# Editing a minibinder against an ERF family protein

The target was an ERF family protein from Mycobacteriales, or possibly one domain of it.

Target sequence: MADTKPTVVEAFSAVMAAVQAIGKGEYNKDQRFHFRGIDTVTDAVGPVLREHGVVILPTAEDIEVERYQTARGTAMQGVIVRMRYTVFGPAGDSFSGVTFGQASDAGDKAVAKAQSVAYRVFLLQGLTIPTNEPDPDASSHERVAYSQAAQDARNELEALCRELGIHPRTAMNDFAAANNGLDIRDATDPGSIRALDARYRTEHGTAPADDRRAVDDQGA

Starting binder sequence: MKKLSKKQLALLFVAFFARGLFKGGQPNAEFEVNLKNDDGDYDYYWLYFKDESDVDAFEKSLR

The two are predicted to dock like this:
């Protein structure tokens, strides 16, 4: 008998459509966006999630805080938060996505603001709000030094993992074990990432071919 | 008419989602996808997109 429960993707797509319709009710075609829309969306999303059998579990994976002064001497707290939202569907499948939120505040509300930004982006996929105003924006808070070479190395490793049927969580764990607990997503040294790539190529050059059917049937 | 597998539909959804995140100003897009297969086990995918060109290449690889 065919499975009649929707997949997490089908269920969440329906949730997003409903949330987007709610956001349209708040969005008029004025180019000035309203930052207060998140509370209305958040209040409405709970019943929609329950209706579709969807659970979202938020996890704050990292937070960076910087204190600085404006040109006029106002003390500010700048925050960038890395949020993971794990979506569980009625069929028992799941997916997660990572979004970043950035905010600054003269008081102590920057973390809550940043988390609200990250959540709104996740729910709305950028359709309604991120803010387009020059709020203490990402350019004043670019705190992660992205190495293009490290990004290229991660992309190459991901492709290798797909080819060899290596689960990405295995790669994350192996990298952390080899690099004093460093998360591969935060790595700036391409050599460390390429060392794992080379390790996997060597290991699979000596191992029998893997005939497992489930992991990579997208071979196109 | 094209018949897409559950895997293809989920990964295409991720591509759509990633584009929305980049339009929302996110510096990259990262996903973990846990799909139930016909054997009752899970197929796991970890996807990292540096920018929309990575999403374009990924989407083309699904075709």
């Amino acid at each position: 008998m065919a499975d009649t429960k929707p997949t997490v993707v089908e269920a969440f797509s329906a949730v997003m459509a409903a949330v987007q319709a709610i956001g349209k009710g708040e969005y008029n075609k004025d180019q000035r966006f309203h930052f207060r829309g998140i509370d209305t969306v958040t209040d409405a999303v709970g019943p929609v999630l329950r209706e579709h059998g969807v659970v979202i579990l938020p996890t704050a994976e990292d937070i960076e805080v910087e204190r600085y002064q404006t040109a006029r001497g106002t003390a500010m707290q700048g925050v960038i938060v890395r949020m993971r939202y794990t979506v569980f569907g009625p069929a028992g499948d799941s997916f997660s996505g990572v979004t970043f939120g950035q905010a600054s505040d003269a008081g102590d509300k920057a973390v809550a603001k940043a988390q609200s930004v990250a959540y709104r982006v996740f729910l709305l996929q950028g359709l309604t709000i991120p803010t387009n105003e020059p709020d203490p924006d990402a350019s004043s808070h670019e705190r992660v030094a992205y190495s293009q070479a490290a990004q290229d190395a991660r992309n190459e490793l991901e492709a290798l993992c797909r080819e060899l049927g290596i689960h990405p969580r295995t790669a994350m764990n192996d990298f952390a074990a080899a690099n004093n607990g460093l998360d591969i997503r935060d790595a700036t040294d391409p050599g460390s990432i390429r060392a794992l790539d080379a390790r996997y190529r060597t290991e699979h050059g000596t191992a029998p071919a893997d005939d497992r059917r489930a992991v990579d049937d997208q071979g196109a | 008419m094209k018949k897409l597998s559950k895997k293809q539909l989920a990964l295409l959804f991720v591509a759509f989602f990633a584009r929305g995140l980049f339009k929302g100003g996110q510096p990259n897009a990262e996903f973990e996808v846990n799909l139930k297969n016909d054997d009752g086990d899970y197929d796991y995918y970890w996807l990292y997109f540096k920018d929309e060109s990575d999403v374009d290449a990924f989407e083309k690889s699904l075709r």

Every structure and outcome here reflects how a prediction model saw the interface, and none was measured in a laboratory.

## 1. F17A and L21R

The starting binder was the first template, meaning the best design so far. Both edits fell in its first helix, where F17 packed against target F12, F95, F122 and Q125, and L21 against target T99.

The candidate scored far below the template. The model could not place it confidently, so its contacts were unknown. Removing an aromatic ring from a largely hydrophobic patch and adding a charge nearby could each have been costly.

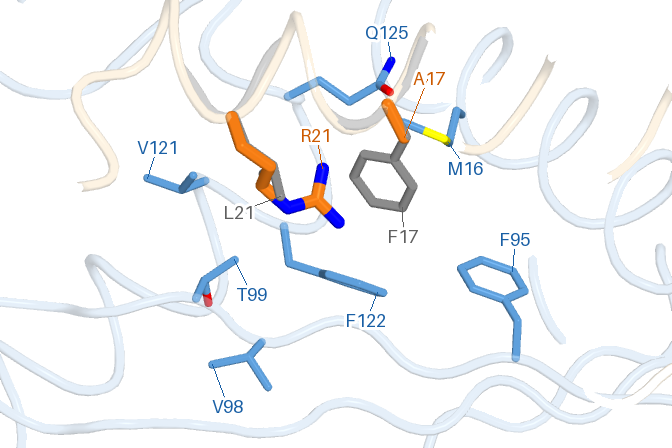
F17A and L21R laid onto the earlier pose near target F95, T99 and F122, with old side chains gray, new ones orange and target residues blue. Each close-up shows one of several predicted models, with close polar atoms joined by dashes; the text counts only contacts that most of the models share.

## 2. G24A and K36R

Binder G24, in the first helix, had no consistent target contact. K36, on the first strand, grazed target A91 and D93.

Predicted binding was stronger, and this candidate became the template. The pose shifted, A24 brushed target V121 and Q125, and binder L21 gained packing against Q125, while R36 kept the lysine's light contacts. Alanine favors a helix more than glycine does and may have steadied this one, but neither edit was tested alone.

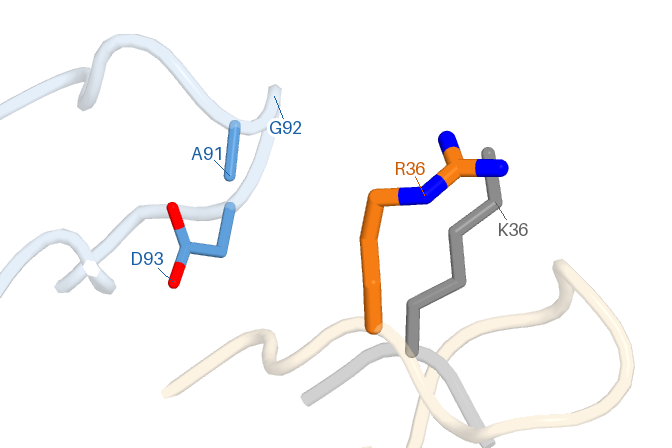
K36R beside target A91, G92 and D93.

## 3. F13V and N34G

In the first helix, binder F13 rested against target V9, F12 and F95. N34, on the first strand, made a backbone hydrogen bond with target S94.

Together, the edits were predicted to diminish binding sharply. V13 reached only V9, the pose moved, and binder E32 lost its packing on target R84. G34 kept the backbone bond. Valine was probably too short to replace the ring, although a flexible glycine may also have loosened the strand.

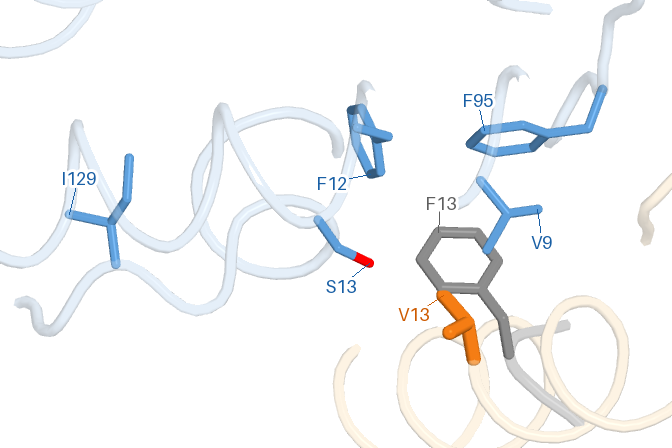
F13V near target V9, F12 and F95.

## 4. F13Y, F17V and L35F

Besides F13 with its three hydrophobic partners, this candidate changed its helix neighbor F17, which lay against target F95, F122 and Q125, and the strand residue L35, which skimmed target D93.

It scored below the template. Y13 kept F12 and F95 and hydrogen-bonded to the backbone of target G126, but lost V9. V17 touched only Q125 and G126, and F35 had no steady partner. Binder F16 gained packing on target T128. The new contacts probably could not repay the lost hydrophobic packing, though no edit was isolated.

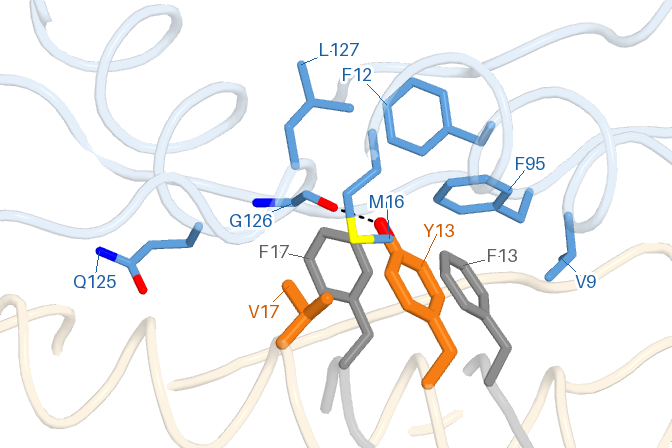
F13Y and F17V among target V9, F12, F95, Q125 and G126.

## 5. G20R

Binder G20, in the first helix, made only glancing contact with target Q125.

This single edit was predicted to boost binding and entered the template. R20 hydrogen-bonded to both the side chain and backbone of Q125 and packed against Q125 and target T128. Binder F16 also settled against T128. Arginine likely suited this polar spot because its long stem can pack while its tip donates several hydrogen bonds.

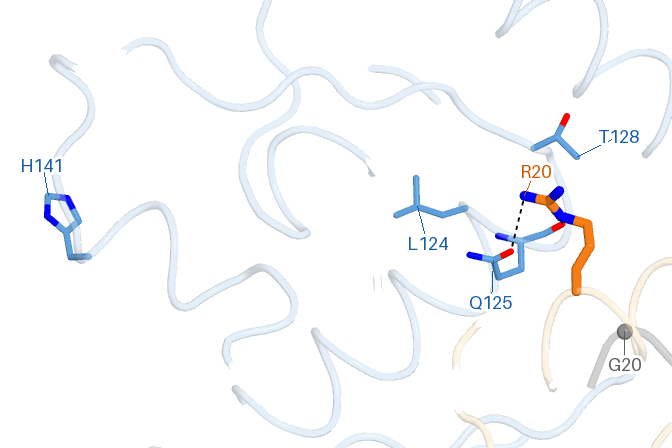
G20R near target L124, Q125, T128 and H141.

## 6. L21M, E32Q and N34H

Binder L21 packed against target T99 and Q125. On the first strand, E32 packed on and formed a salt bridge with target R84, while the backbones of E32 and N34 paired with target S96 and S94, respectively.

Predicted binding was weaker. Both backbone bonds survived, but neutral Q32 only packed against R84, and M21 traded Q125 for target F122. The missing salt bridge was a plausible cause, though the other edits may have contributed.

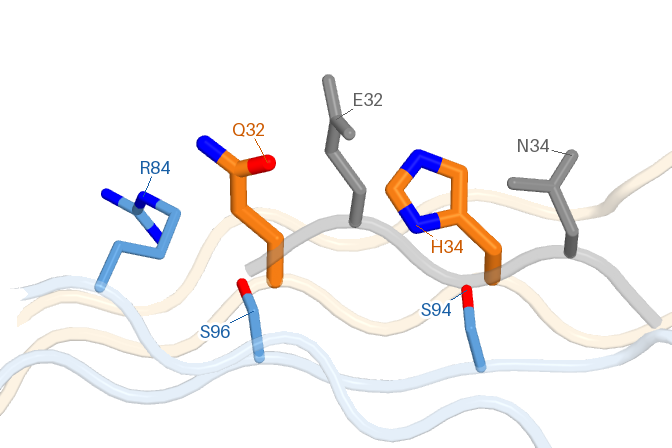
E32Q and N34H opposite target R84, S94 and S96.

## 7. N28Y and Y48F

Binder N28, in the loop before the first strand, lightly touched target F100. Y48, on the second strand, had no regular target contact.

The candidate scored about level with the template, which was kept. Y28 packed on F100 and hydrogen-bonded to target R82, while F48 found no partner. As the pose shifted, binder R36 gained a hydrogen bond to the backbone of target A91, and binder K6 left target T7. Gains and losses may have canceled.

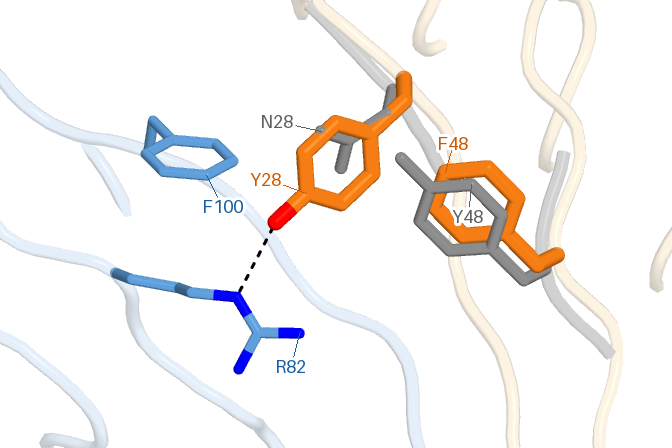
N28Y beside target R82 and F100.

## 8. V33L, L35I and D54E

On the binder's first strand, V33 packed against target F95 and L35 grazed target D93. D54, in the second helix, had no lasting target contact.

This candidate scored above the template and replaced it. L33 kept F95, I35 packed against target T7, and E54 remained uninvolved. In the shifted pose, binder R36 formed a salt bridge with target D3 and added packing and a backbone hydrogen bond with D93, while binder Y42 lost its bond to the backbone of target G92. The two hydrophobic edits may have seated the strand better, but their individual effects were unknown.

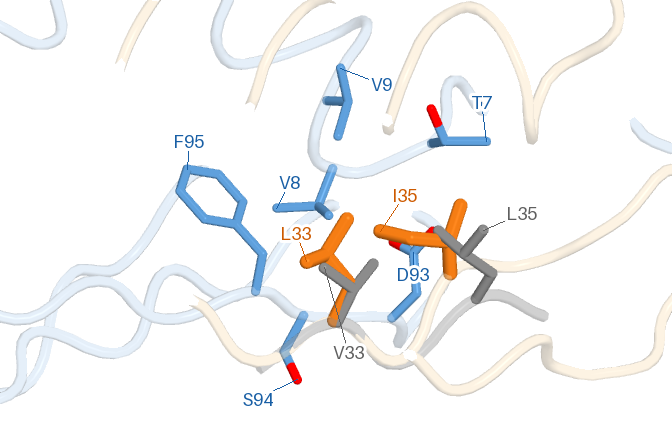
V33L and L35I near target T7, D93 and F95.

## 9. Q8E and Y42L

Binder Q8, in the first helix, had no steady partner, and Y42, on the second strand, packed against target D93.

Predicted binding was essentially unchanged, so neither edit was kept. E8 made no steady contact either, and L42 still packed on D93, suggesting that this contact did not need a ring. The salt bridge between binder R36 and target D3 disappeared without evident cost.

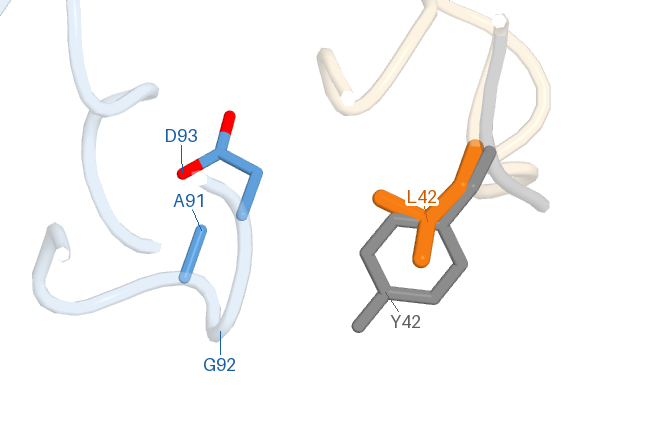
Y42L near target A91, G92 and D93.

## 10. E32D

This edit shortened the binder's acidic strand residue that formed a salt bridge with target R84 and a backbone bond with target S96.

The candidate scored much like the template, which stayed. D32 preserved both interactions. Read alongside the candidate containing E32Q, this suggested that charge mattered more here than length.

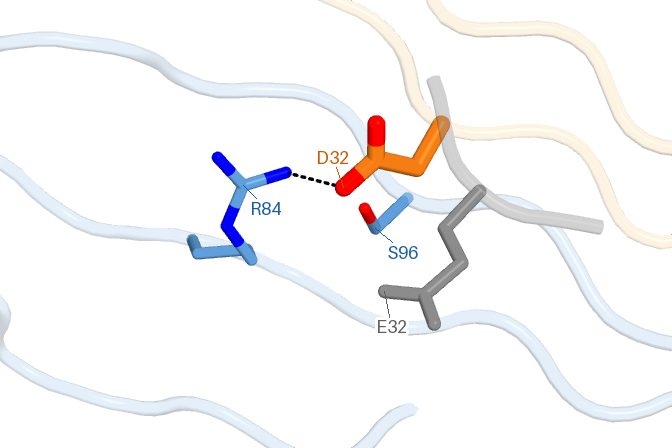
E32D facing target R84 and S96.

## 11. A10G

Binder A10, in the first helix, just brushed target V9.

Removing its methyl group left predicted binding about the same, and alanine was retained. The pose moved, but G10 still brushed V9, so the methyl probably contributed little.

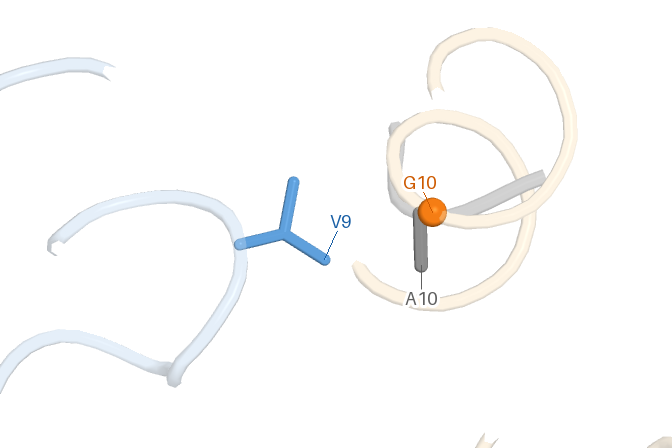
A10G beside target V9.

## 12. V14L, N28Y and Y42L

Binder V14, in the first helix, lacked a consistent contact. N28 now packed against target F100, and Y42 against target D93.

The candidate scored on a par with the template and was set aside. L14 reached target F95, Y28 added its bond to target R82, and L42 kept D93. In the altered pose, binder E32 gained packing on target R84 and a hydrogen bond to target S96, but binder R36 lost its interactions with target D3 and D93. Improvements along one part of the strand may have been offset at its far end.

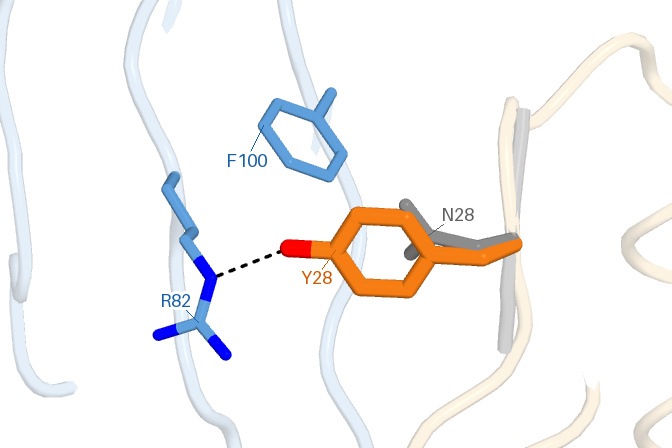
N28Y near target R82 and F100, with the old binder laid onto the new pose.

## 13. Y42L and Y48F

Both edits replaced tyrosines on the binder's second strand: Y42, which lay against target D93, and Y48, which had no steady partner.

Predicted binding hardly changed, and the template stood. L42 held D93 and F48 remained uninvolved. As in both earlier candidates with Y42L, binder R36 lost its salt bridge to target D3, so that bridge appeared dispensable.

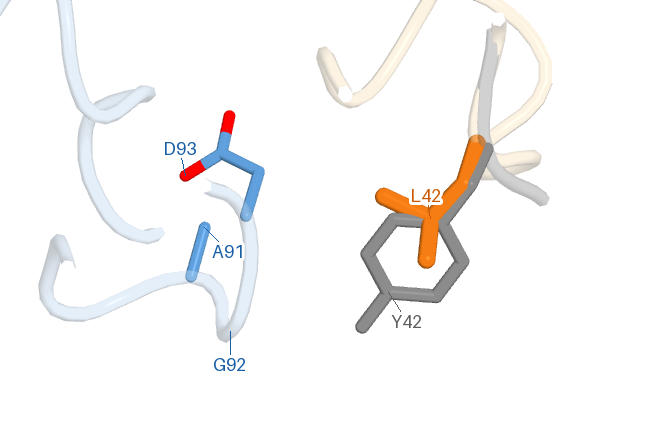
Y42L beside target A91, G92 and D93.

## 14. L4F, A10G and E59A

Binder L4, in the opening loop, and E59, in the second helix, had no regular target contacts, while A10 skimmed target V9.

The candidate scored roughly even with the template and was not adopted. Despite a shift in pose, F4 and A59 found no partners and G10 still skimmed V9. These positions were probably too peripheral to matter much.

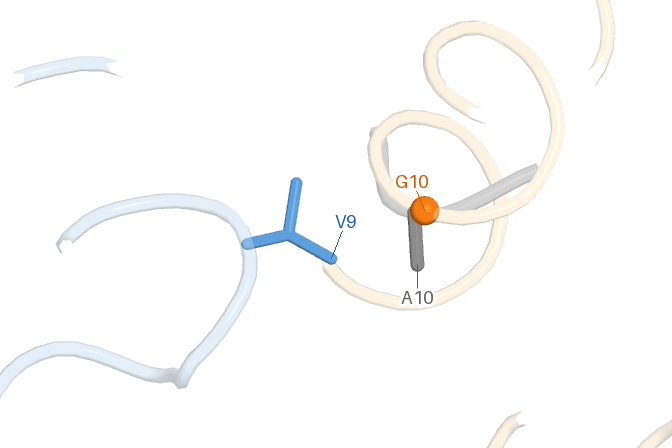
A10G near target V9.

## 15. Y45F and L62V

Neither binder Y45, on the second strand, nor L62, in the second helix, consistently touched the target.

The edits had no clear effect on predicted binding and were dropped. Neither replacement gained a contact, as might be expected of conservative changes away from the interface.

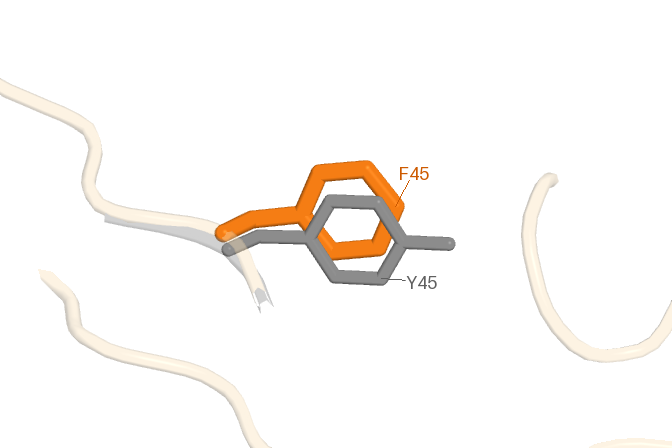
Y45F, with no target residue close enough to be drawn.

## 16. L9Q, N28Y and D39E

Binder L9, in the first helix, and D39, in the loop between the strands, had no steady partners. N28 packed against target F100.

Predicted binding was comparable to the template's, and the edits were not kept. The pose shifted, Q9 grazed target V9 and E10, and E39 stayed uninvolved. Y28 again packed on F100 and bonded to target R82. The contacts did not explain why this recurring bond never came with a gain.

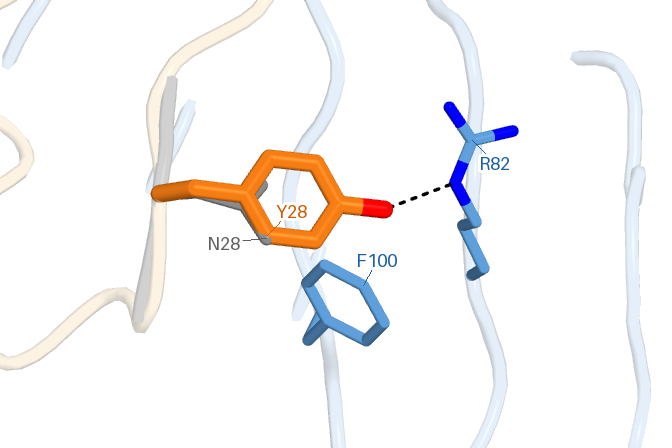
N28Y beside target R82 and F100, with the old binder laid onto the new pose.

## The final design

Candidate 8 was the best overall, carrying G20R, G24A, V33L, L35I, K36R and D54E. It scored far above the starting binder, and its predicted interface was confident.

Final binder sequence: MKKLSKKQLALLFVAFFARRLFKAGQPNAEFELNIRNDDGDYDYYWLYFKDESEVDAFEKSLR

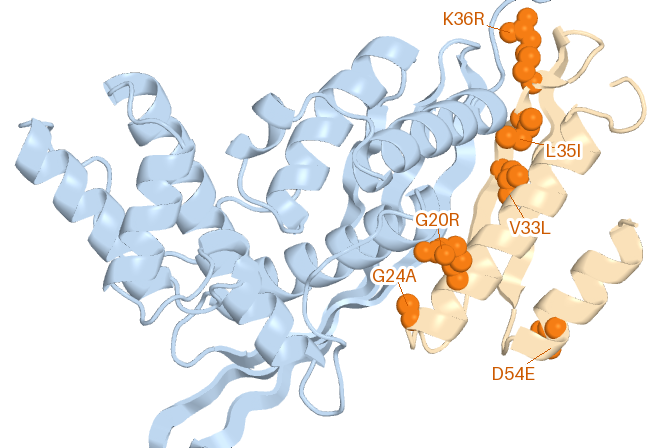
The whole final complex, with the target pale blue, the binder pale orange and side chains that differ from the start as orange spheres.

## What the predictions favor

On the binder's first helix, the predictions favor large hydrophobic side chains: F13 against target V9, F12 and F95, and F17 against target F95 and F122. Beside them, the long hydrogen-bond donor R20 engaged target Q125 and T128 and gave the only gain traced to a single edit. Binder L21 and A24 added packing around Q125, and loop residues Q26 to N28 covered target F100.

They also favor a strand whose backbone, at binder positions 30, 32 and 34, pairs with target V98, S96 and S94. Acidic side chains suited target R82 and R84: the untested binder E30 bridged both, and either glutamate or aspartate served at 32. Hydrophobic L33 and I35 met target F95 and T7, with R36 against target D93, although these three edits were never isolated.

The changes to avoid are shrinking binder F13 or F17 and neutralizing position 32, with the caution that each was tried only alongside other edits. Edits at the margins, including binder positions 10, 28 and 42, offered no predicted gain even when they added contacts.